# Shaping an antibody against an immunity 53 protein

A tryptophan sits where a short loop gives way to a helix in our target, an immunity 53 family protein from Chitinophagaceae. The sequence shown may be just one domain of it, and the binder is an antibody Fv. Nothing here is tested at the bench: every structure and every change in binding is a model's prediction.

Target sequence: MISWIEQWFFENCDGYWEHENSISIQTSDNPGWIVEIDLSNTQLQDLSIPYSVIEISDRDWIGYSVVNKKFTGVGDIFKLEKIIELFKTLVDKYTGFQ

Starting antibody: VH: EVQLQQSGPELVKPGASVKMSCKASGYSFTSAPMHWVKQKPGQGLEWIGYITPYYGTTKYNEKFKGKATLTSDKSSSTAYMELSSLTSEDSAVYYCARGNHMRYWGQGTLVTVSA VL: DIVMTQSPATLSVTPGDRVSLSCRASQSIFRRLHWYRQKSHESPRLLIKYANIRISGIPSRFSGSGSGSDFTLSINSVEPEDVGVYYCQNSYEDPRTFGSGTKLEIK

Modelled complex:
Amino acid sequence: MISWIEQWFFENCDGYWEHENSISIQTSDNPGWIVEIDLSNTQLQDLSIPYSVIEISDRDWIGYSVVNKKFTGVGDIFKLEKIIELFKTLVDKYTGFQ
Amino acid sequence: EVQLQQSGPELVKPGASVKMSCKASGYSFTSAPMHWVKQKPGQGLEWIGYITPYYGTTKYNEKFKGKATLTSDKSSSTAYMELSSLTSEDSAVYYCARGNHMRYWGQGTLVTVSA
Amino acid sequence: DIVMTQSPATLSVTPGDRVSLSCRASQSIFRRLHWYRQKSHESPRLLIKYANIRISGIPSRFSGSGSGSDFTLSINSVEPEDVGVYYCQNSYEDPRTFGSGTKLEIK
């Protein structure tokens, strides 16, 4: 997953876009992860997906949205890779990347 | 802010080789690929290939394999293209263009192959 | 190789006209289609990336649409400065390929 997100980011780099767009990965108080990926000026910029979450327990949950040209993924401590996989699924479905 | 400055025009004889340059400034040279594009006088655009300066890898349009050789020098932020075994079919303007969408273009290098 | 077919080859218009330039790919390329304008004696300039994303600094009268194999560049009110040759370009697979261009000129 790490090399995949690197290649996706590289694909979008043109000498301008990468200075106005970012990927952030942060921990949350739950505890868990928050992943934010700016989609402005990418093939996904018009995608809109309302927030949804699947919560099996306090220690087993994952959610995401695509709103205002931003992917936001959230999940428990063991969901970082799964959040990136969710993003990859969206990219594969809507852009033909890789 | 990204600027691409290409080397000056070349007048060369058939059978010779020519090496042209494309110097990048503004942002990191290695953060995006450098593409090369051919345009014969009064004609359209034809993709030659790219080089990724960070990894040094190249990819060529099959039509230009053996004709064009792409290299780069990270320390001078310069990409190079060498054309070998020149014929009149190689007379064209050659552009460098930066990024996967070719957002920034050099001014072009005119190559004239004349007997 | 993916063949990019542009039409018309030449388009003569009056300032203020709305125009549409067509680009068709020989197979689906999703939205990996870019539009460039080349003015006489200049290098090409990127106008639209990914079919419909206008580049910063390009006037709002330019817009792109389409996905899959059929794409359109629209200029909703042509100005004299818009004269030039317009190229579409496939970036879905290598080799990258350009259409033959549409020349836009003022009557």
């Amino acid at each position: 997953m790490i090399s995949w997100i690197e290649q996706w980011f590289f694909e979008n780099c043109d000498g301008y876009w990468e200075h106005e767009n970012s990927i952030s990965i942060q921990t949350s108080d739950n505890p868990g992860w928050i992943v934010e990926i700016d989609l402005s000026n990418t093939q996904l910029q018009d995608l809109s997906i309302p927030y949804s979450v699947i919560e099996i327990s306090d220690r087993d949950w994952i959610g995401y949205s695509v709103v205002n040209k931003k992917f936001t993924g959230v999940g428990d401590i063991f969901k970082l890779e799964k959040i990136i996989e969710l993003f990859k699924t969206l990219v594969d479905k809507y852009t033909g990347f890789q | 802010e990204v600027q691409l400055q290409q080397s000056g025009p070349e007048l060369v004889k058939p059978g010779a080789s020519v090496k042209m340059s494309c110097k990048a400034s503004g942002y990191s040279f290695t953060s995006a690929p450098m593409h090369w594009v051919k345009q014969k006088p009064g004609q359209g655009l034809e993709w030659i290939g790219y080089i990724t300066p960070y990894y040094g890898t190249t990819k060529y349009n099959e039509k230009f394999k053996g004709k064009a050789t792409l290299t780069s020098d990270k320390s001078s932020s310069t990409a190079y293209m060498e054309l070998s075994s020149l014929t009149s079919e190689d007379s064209a303007v050659y552009y460098c263009a930066r990024g996967n969408h070719m957002r920034y273009w050099g001014q072009g290098t005119l190559v004239t192959v004349s007997a | 190789d993916i063949v990019m077919t542009q039409s018309p080859a030449t388009l003569s218009v009056t300032p203020g006209d709305r125009v549409s330039l067509s680009c068709r790919a020989s197979q689906s390329i999703f939205r990996r289609l870019h539009w460039y304008r080349q003015k006489s004696h200049e290098s090409p300039r990127l106008l639209i990336k990914y079919a419909n994303i206008r580049i910063s600094g390009i006037p709002s009268r330019f817009s792109g649409s389409g996905s899959g194999s059929d794409f359109t560049l629209s200029i909703n009110s042509v100005e004299p400065e818009d004269v030039g040759v317009y190229y579409c370009q496939n970036s879905y697979e290598d080799p990258r390929t350009f259409g033959s261009g549409t020349k836009l000129e003022i009557k």

Heavy and light chain residues carry the prefixes H: and L:, and target residues have none. Numbering runs sequentially along each chain rather than following an antibody scheme. Each mutant is built on, and compared with, the best design so far, which we call the parent.

## 1. Position H:31

Is binding preserved with S to Y at position H:31? No, it is predicted to weaken. Neither the starting antibody nor this CDR-H1 mutant settles into a reliable pose, so contacts cannot say why the bulkier side chain fares worse.

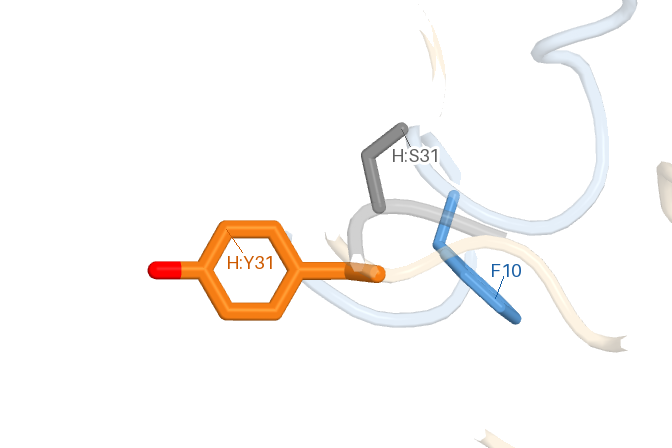
S to Y at H:31 near F10, with the old binder overlaid on the new pose, the old side chain in gray, the new one in orange and the target in blue. Here and below, any dashes link polar atoms that lie close in one sampled model; the discussion ignores those that don't recur across predictions.

## 2. Position L:30

Does binding rise after F to G at position L:30? No, the model has it falling. Glycine strips a ring from CDR-L1 and frees the backbone. Either could matter, but the pose remains too uncertain to tell.

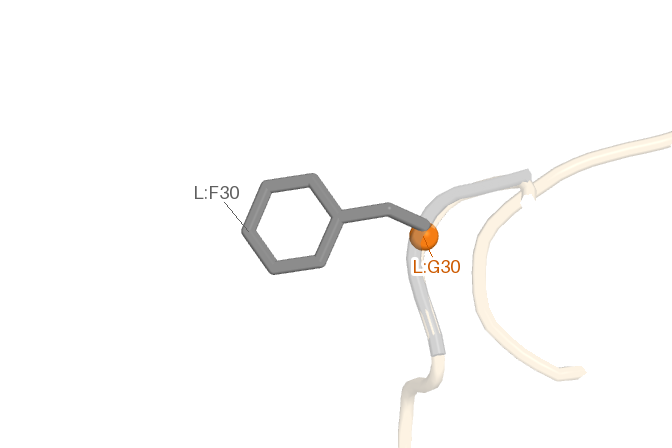
F to G at L:30, with the old binder overlaid on the new pose and no target residue near enough to draw.

## 3. Positions H:32 and H:100

With A to M at position H:32 and N to Y at position H:100, is binding tightened or loosened? Loosened, by the look of the prediction. Enlarging these CDR-H1 and CDR-H3 residues yields no dependable pose, and their effects cannot be separated.

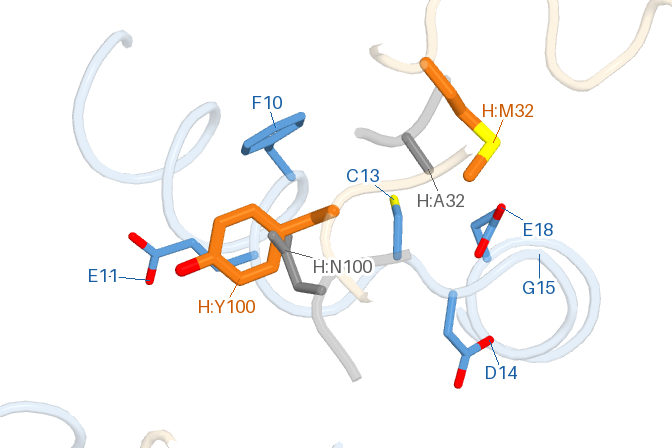
A to M at H:32 and N to Y at H:100, shown with F10, E11, C13, D14, G15 and E18.

## 4. Position H:103

Does binding survive R to K at position H:103? It is predicted to decline. Lysine keeps the positive charge in CDR-H3 but lacks arginine's flat, hydrogen-bonding tip. With the pose unresolved, that is only a possible cause.

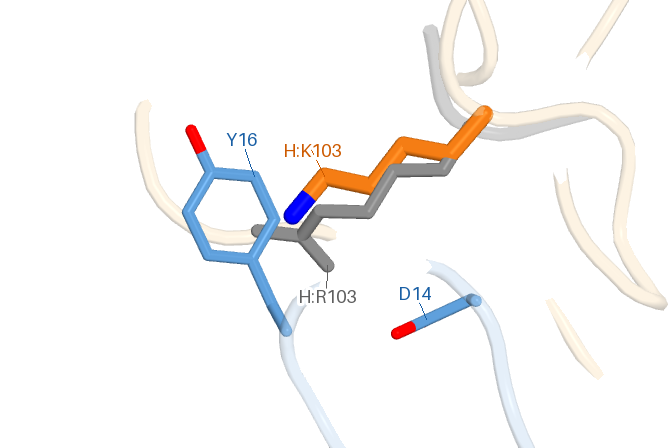
R to K at H:103, beside D14 and Y16.

## 5. Position H:101

Does H to Y at position H:101 raise binding? Yes, predicted binding rises, and this mutant becomes the parent.

For the first time, the antibody has a well-defined pose. The CDR-H3 tyrosine lies against N12 and D14, forming hydrogen bonds with the N12 backbone and with D14. Tyrosine reaches farther than histidine, and its hydroxyl can both donate and accept hydrogen bonds, which plausibly suits this polar stretch.

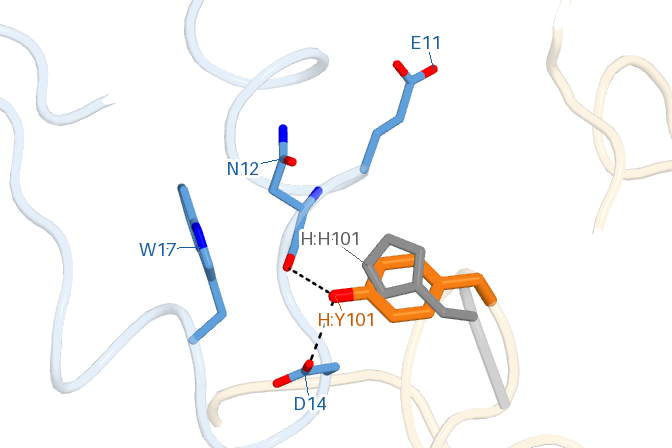
H to Y at H:101, among E11, N12, D14 and W17.

## 6. Position L:30

Does F to Y at position L:30 tighten or loosen binding? Seemingly neither, in the model, so the parent stays. Both rings rest on G96 and Q98 at the target's C-terminus, and tyrosine adds a hydrogen bond to Q98. That bond may be too exposed to water to be worth much.

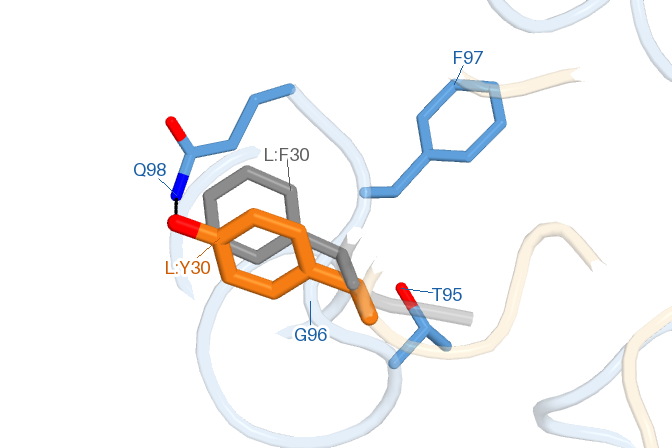
F to Y at L:30, next to T95, G96, F97 and Q98.

## 7. Positions H:28 and H:31

Is binding preserved with S to D at position H:28 and S to A at position H:31? Yes, it is predicted to hold essentially steady, and the parent is kept.

H:28 loses its backbone hydrogen bond to H19. H:31 gives up hydrogen bonds to E18 and H19 and now only grazes F10 and C13. Other contacts shuffle: H:N100 loses a backbone bond to C13, for instance, while H:R103 meets Y16 and L:F30 meets T95. The gains may offset the losses, and these CDR-H1 bonds look dispensable.

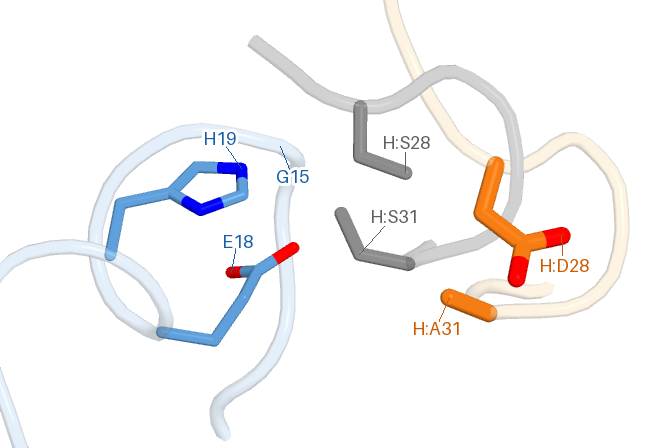
S to D at H:28 and S to A at H:31, shown with G15, E18 and H19.

## 8. Positions H:27 and H:101

Does binding rise after Y to F at both position H:27 and position H:101? No, it falls sharply in the prediction, and the pose becomes unreliable.

In the parent, H:Y27 of CDR-H1 touches Y16 and H19 and hydrogen bonds to E20, while H:Y101 bonds to N12 and D14. Each mutation removes only a hydroxyl, so at least one of those hydroxyls appears important. This pair cannot tell us which.

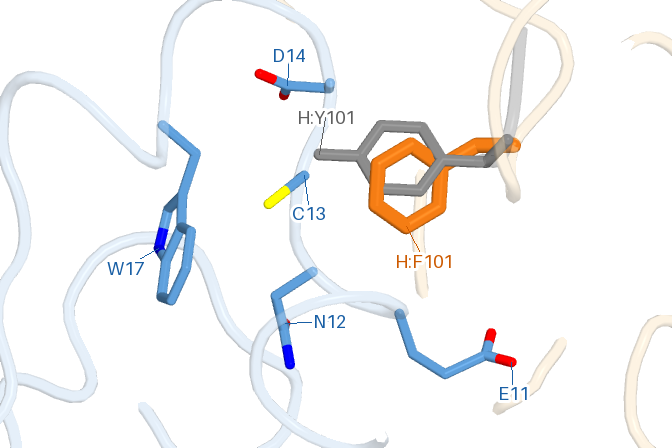
Y to F at H:101, with E11, N12, C13, D14 and W17.

## 9. Positions H:55 and H:104

With Y to Q at position H:55 and Y to T at position H:104, is binding tighter or looser? Tighter, as modelled, and both mutations pass into the new parent.

H:55, in CDR-H2, makes no lasting contact before or after. At H:104 in CDR-H3, tyrosine presses against D14 and Y16, whereas threonine just brushes them. H:R103 now reaches Y16, L:R31 hydrogen bonds to the Q43 backbone and L:K49 meets N41, although H:S31 lets go of E18 and H19. A smaller H:104 may let the antibody reseat itself, but neither mutation can claim the gain alone.

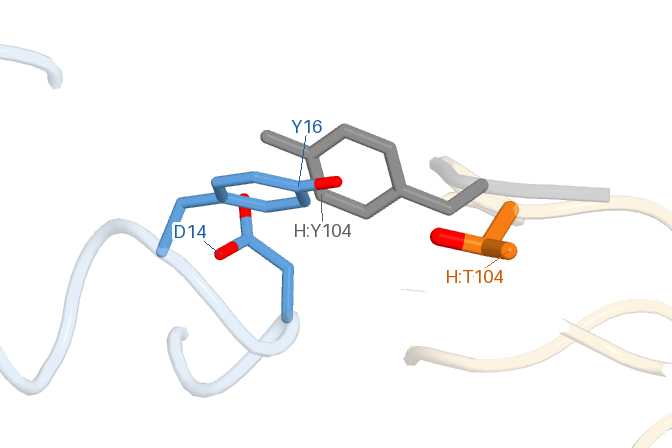
Y to T at H:104, beside D14 and Y16.

## 10. Position H:101

Is binding maintained with Y to W at position H:101? No, the model expects it to drop.

Tryptophan still leans on D14 but loses the hydrogen bonds to D14 and the N12 backbone. New bonds from H:N100 to the F10 and E11 backbone do not make up the difference. Since histidine also fares worse here, the position seems to need tyrosine's particular reach and hydroxyl, beyond simply a ring.

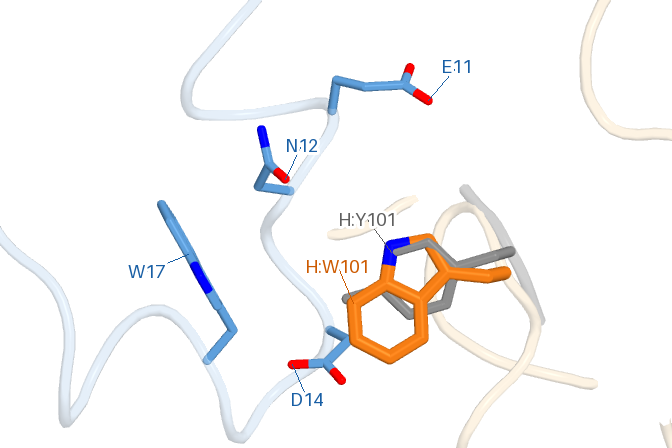
Y to W at H:101, among E11, N12, D14 and W17.

## 11. Position L:50

Does Y to L at position L:50 increase binding? No, predicted binding falls steeply. The parent's CDR-L2 tyrosine rests against Q43, and with leucine the complex has no trustworthy pose. A flat ring can lie along a glutamine side chain in a way that a shorter, branched one probably cannot.

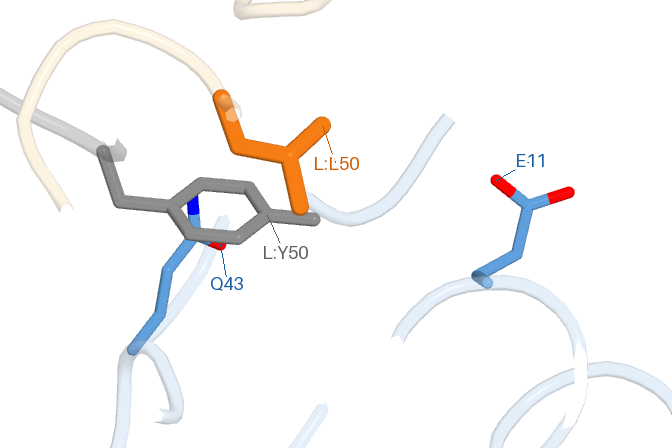
Y to L at L:50, near E11 and Q43.

## 12. Positions L:50 and L:53

Do Y to D at position L:50 and I to E at position L:53 tighten or loosen binding? They loosen it greatly, going by the model, and the pose is again unresolved.

These CDR-L2 residues normally cover Q43 and the neighboring N41 and T42. Two carboxylates replace that largely nonpolar cover and may also repel the nearby E11. Losing the ring could be enough by itself, so the cost of the glutamate is unknown.

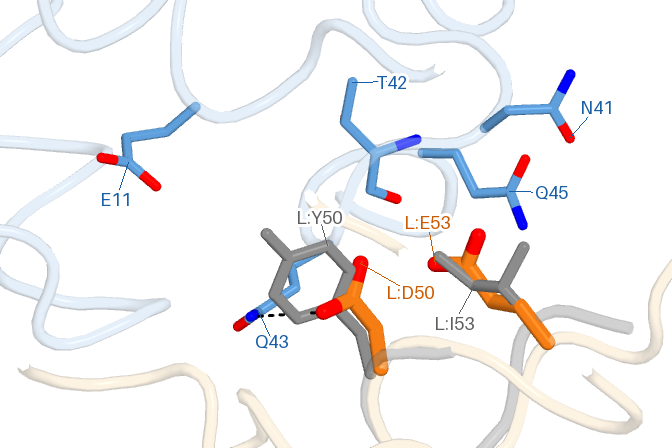
Y to D at L:50 and I to E at L:53, with E11, N41, T42, Q43 and Q45.

## 13. Position H:104

Is binding preserved with T to R at position H:104? No, it is predicted to be much weaker. Threonine only skims D14 and Y16, and although arginine could in principle pair with D14, no stable pose emerges. A long, charged side chain may crowd this spot or clash electrostatically with the adjacent H:R103.

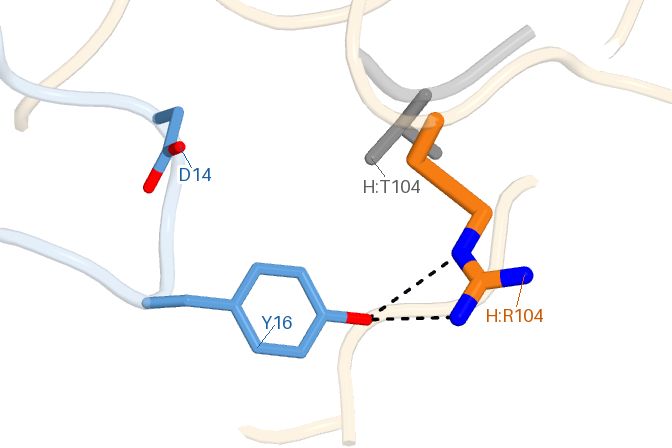
T to R at H:104, beside D14 and Y16.

## 14. Position H:98

Does binding rise after R to L at position H:98? Yes, by a large predicted margin, making this mutant the parent.

At the base of CDR-H3, arginine has only glancing contact with D14 and G15, and leucine just grazes D14. H:S31 regains its hydrogen bond to E18. These small changes hardly explain so large a gain. Leucine may support the loop better than a charge with no firm partner on the target.

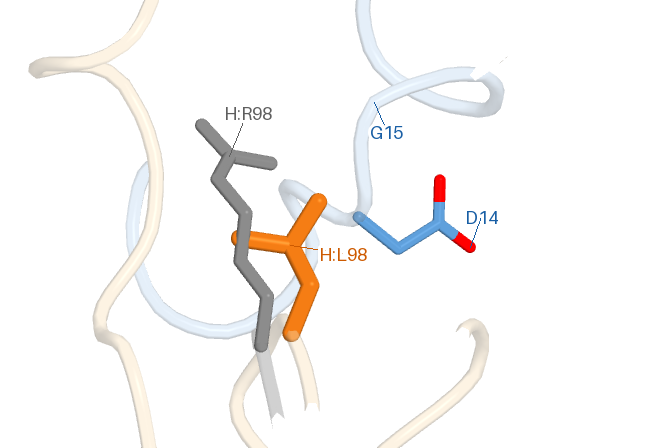
R to L at H:98, near D14 and G15.

## 15. Positions H:28 and L:50

With S to A at position H:28 and Y to W at position L:50, is binding tightened or loosened? Apparently neither, as computed, and the parent stands.

H:28 has no lasting target contact either way. Tryptophan keeps the contact with Q43 and spreads onto E11 and T42. The extra coverage brings no clear benefit, but it fits the idea that L:50 needs an aromatic face.

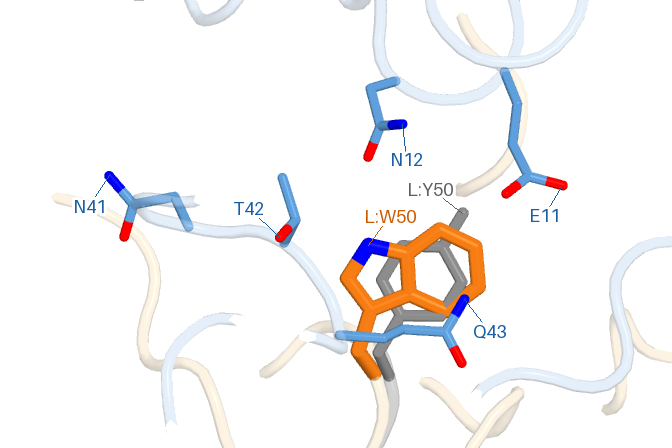
Y to W at L:50, with E11, N12, N41, T42 and Q43.

## 16. Position L:91

Does binding hold up with S to T at position L:91? Yes, the prediction is essentially unchanged, so the mutation is not kept. Neither residue at this CDR-L3 position engages the target steadily. Elsewhere H:A32 meets C13 and H:N100 bonds to the E11 backbone, to no evident advantage.

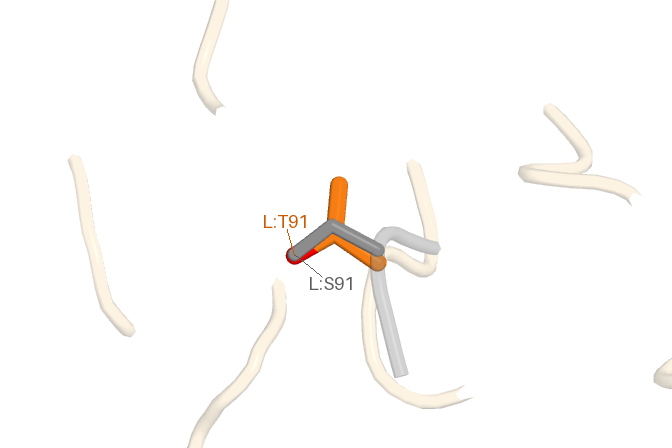
S to T at L:91, with no target residue close enough to draw.

## 17. Positions H:31 and L:50

Does binding rise with S to L at position H:31 and Y to M at position L:50? No, the model shows a large fall.

Leucine trades the hydrogen bond to E18 for faint contact with F10, C13 and E18, while methionine still touches Q43. More tellingly, the unmutated H:Y101 loses its hold on N12 and D14, and fresh contacts from H:A32 and H:N100 do not compensate. Either bulk at H:31 or the missing ring at L:50 could be shifting the interface.

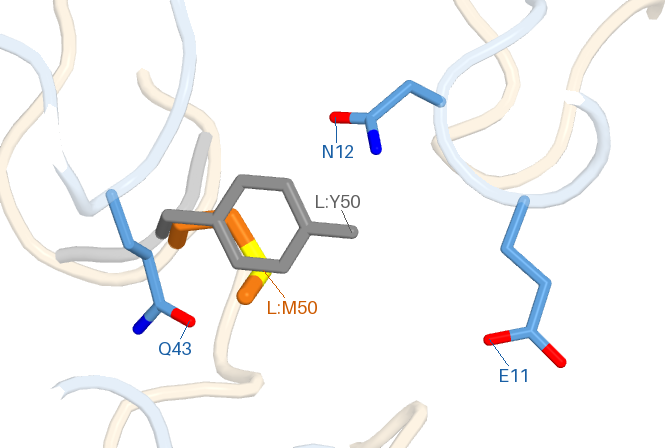
Y to M at L:50, near E11, N12 and Q43.

## 18. Position H:103

Does R to L at position H:103 tighten or loosen binding? It appears to loosen it in the model, and the parent is retained.

Leucine still touches D14 and Y16 but cannot form arginine's salt bridge with D14, and L:R32 also loses a hydrogen bond to T95. The missing bridge is the likely cause. Lysine's earlier setback, in a design with an uncertain pose, hints that arginine's shape matters along with its charge.

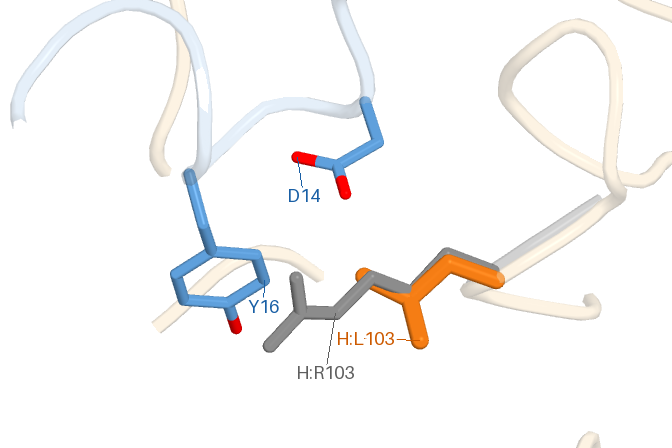
R to L at H:103, beside D14 and Y16.

## What the target wants

The best design overall is mutant 14, with a confident modelled interface and far better predicted binding than the start. Its mutations are all in the heavy chain: Y to Q at position H:55, R to L at H:98, H to Y at H:101 and Y to T at H:104.

Final antibody: VH: EVQLQQSGPELVKPGASVKMSCKASGYSFTSAPMHWVKQKPGQGLEWIGYITPYQGTTKYNEKFKGKATLTSDKSSSTAYMELSSLTSEDSAVYYCALGNYMRTWGQGTLVTVSA VL: DIVMTQSPATLSVTPGDRVSLSCRASQSIFRRLHWYRQKSHESPRLLIKYANIRISGIPSRFSGSGSGSDFTLSINSVEPEDVGVYYCQNSYEDPRTFGSGTKLEIK

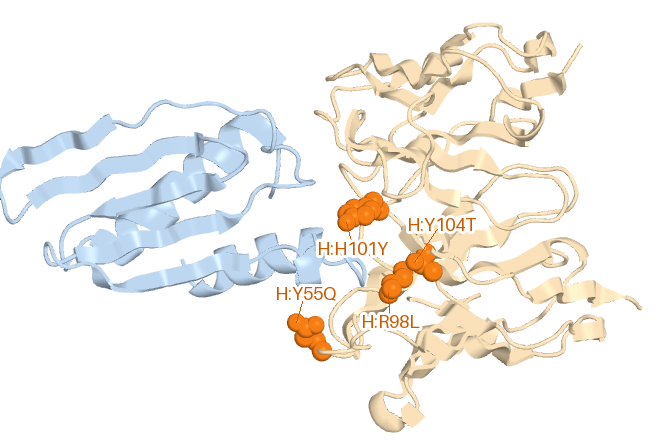
The final complex, with the target in pale blue, the binder in pale orange and side chains that differ from the start as orange spheres.

The predictions favor a CDR-H3 built around D14. That means tyrosine at H:101 to hydrogen bond with D14 and the N12 backbone, and arginine at H:103 to pair with D14 and lie against Y16. Nearby they prefer leucine to arginine at H:98. Threonine works at H:104, though it arrives together with H:Q55. Around this core, H:V2 and H:Y27 cover G15, H:P33 and H:T52 meet F10, and a small residue at H:31 sits by E18.

On the light chain, the predictions favor an aromatic residue at L:50 against Q43, and phenylalanine or tyrosine at L:30 by G96. L:K49 and L:I53 hold the N41 loop, while L:R32 forms a salt bridge with E11 and hydrogen bonds to T95. The separate worth of those supporting contacts is untested.

The models argue against replacing H:Y101 or H:R103, putting arginine at H:104, adding bulk at H:31, or removing the rings at L:30 and L:50. Extra contacts at the margins bring little predicted benefit, so the hold on D14 and the ring against Q43 come first.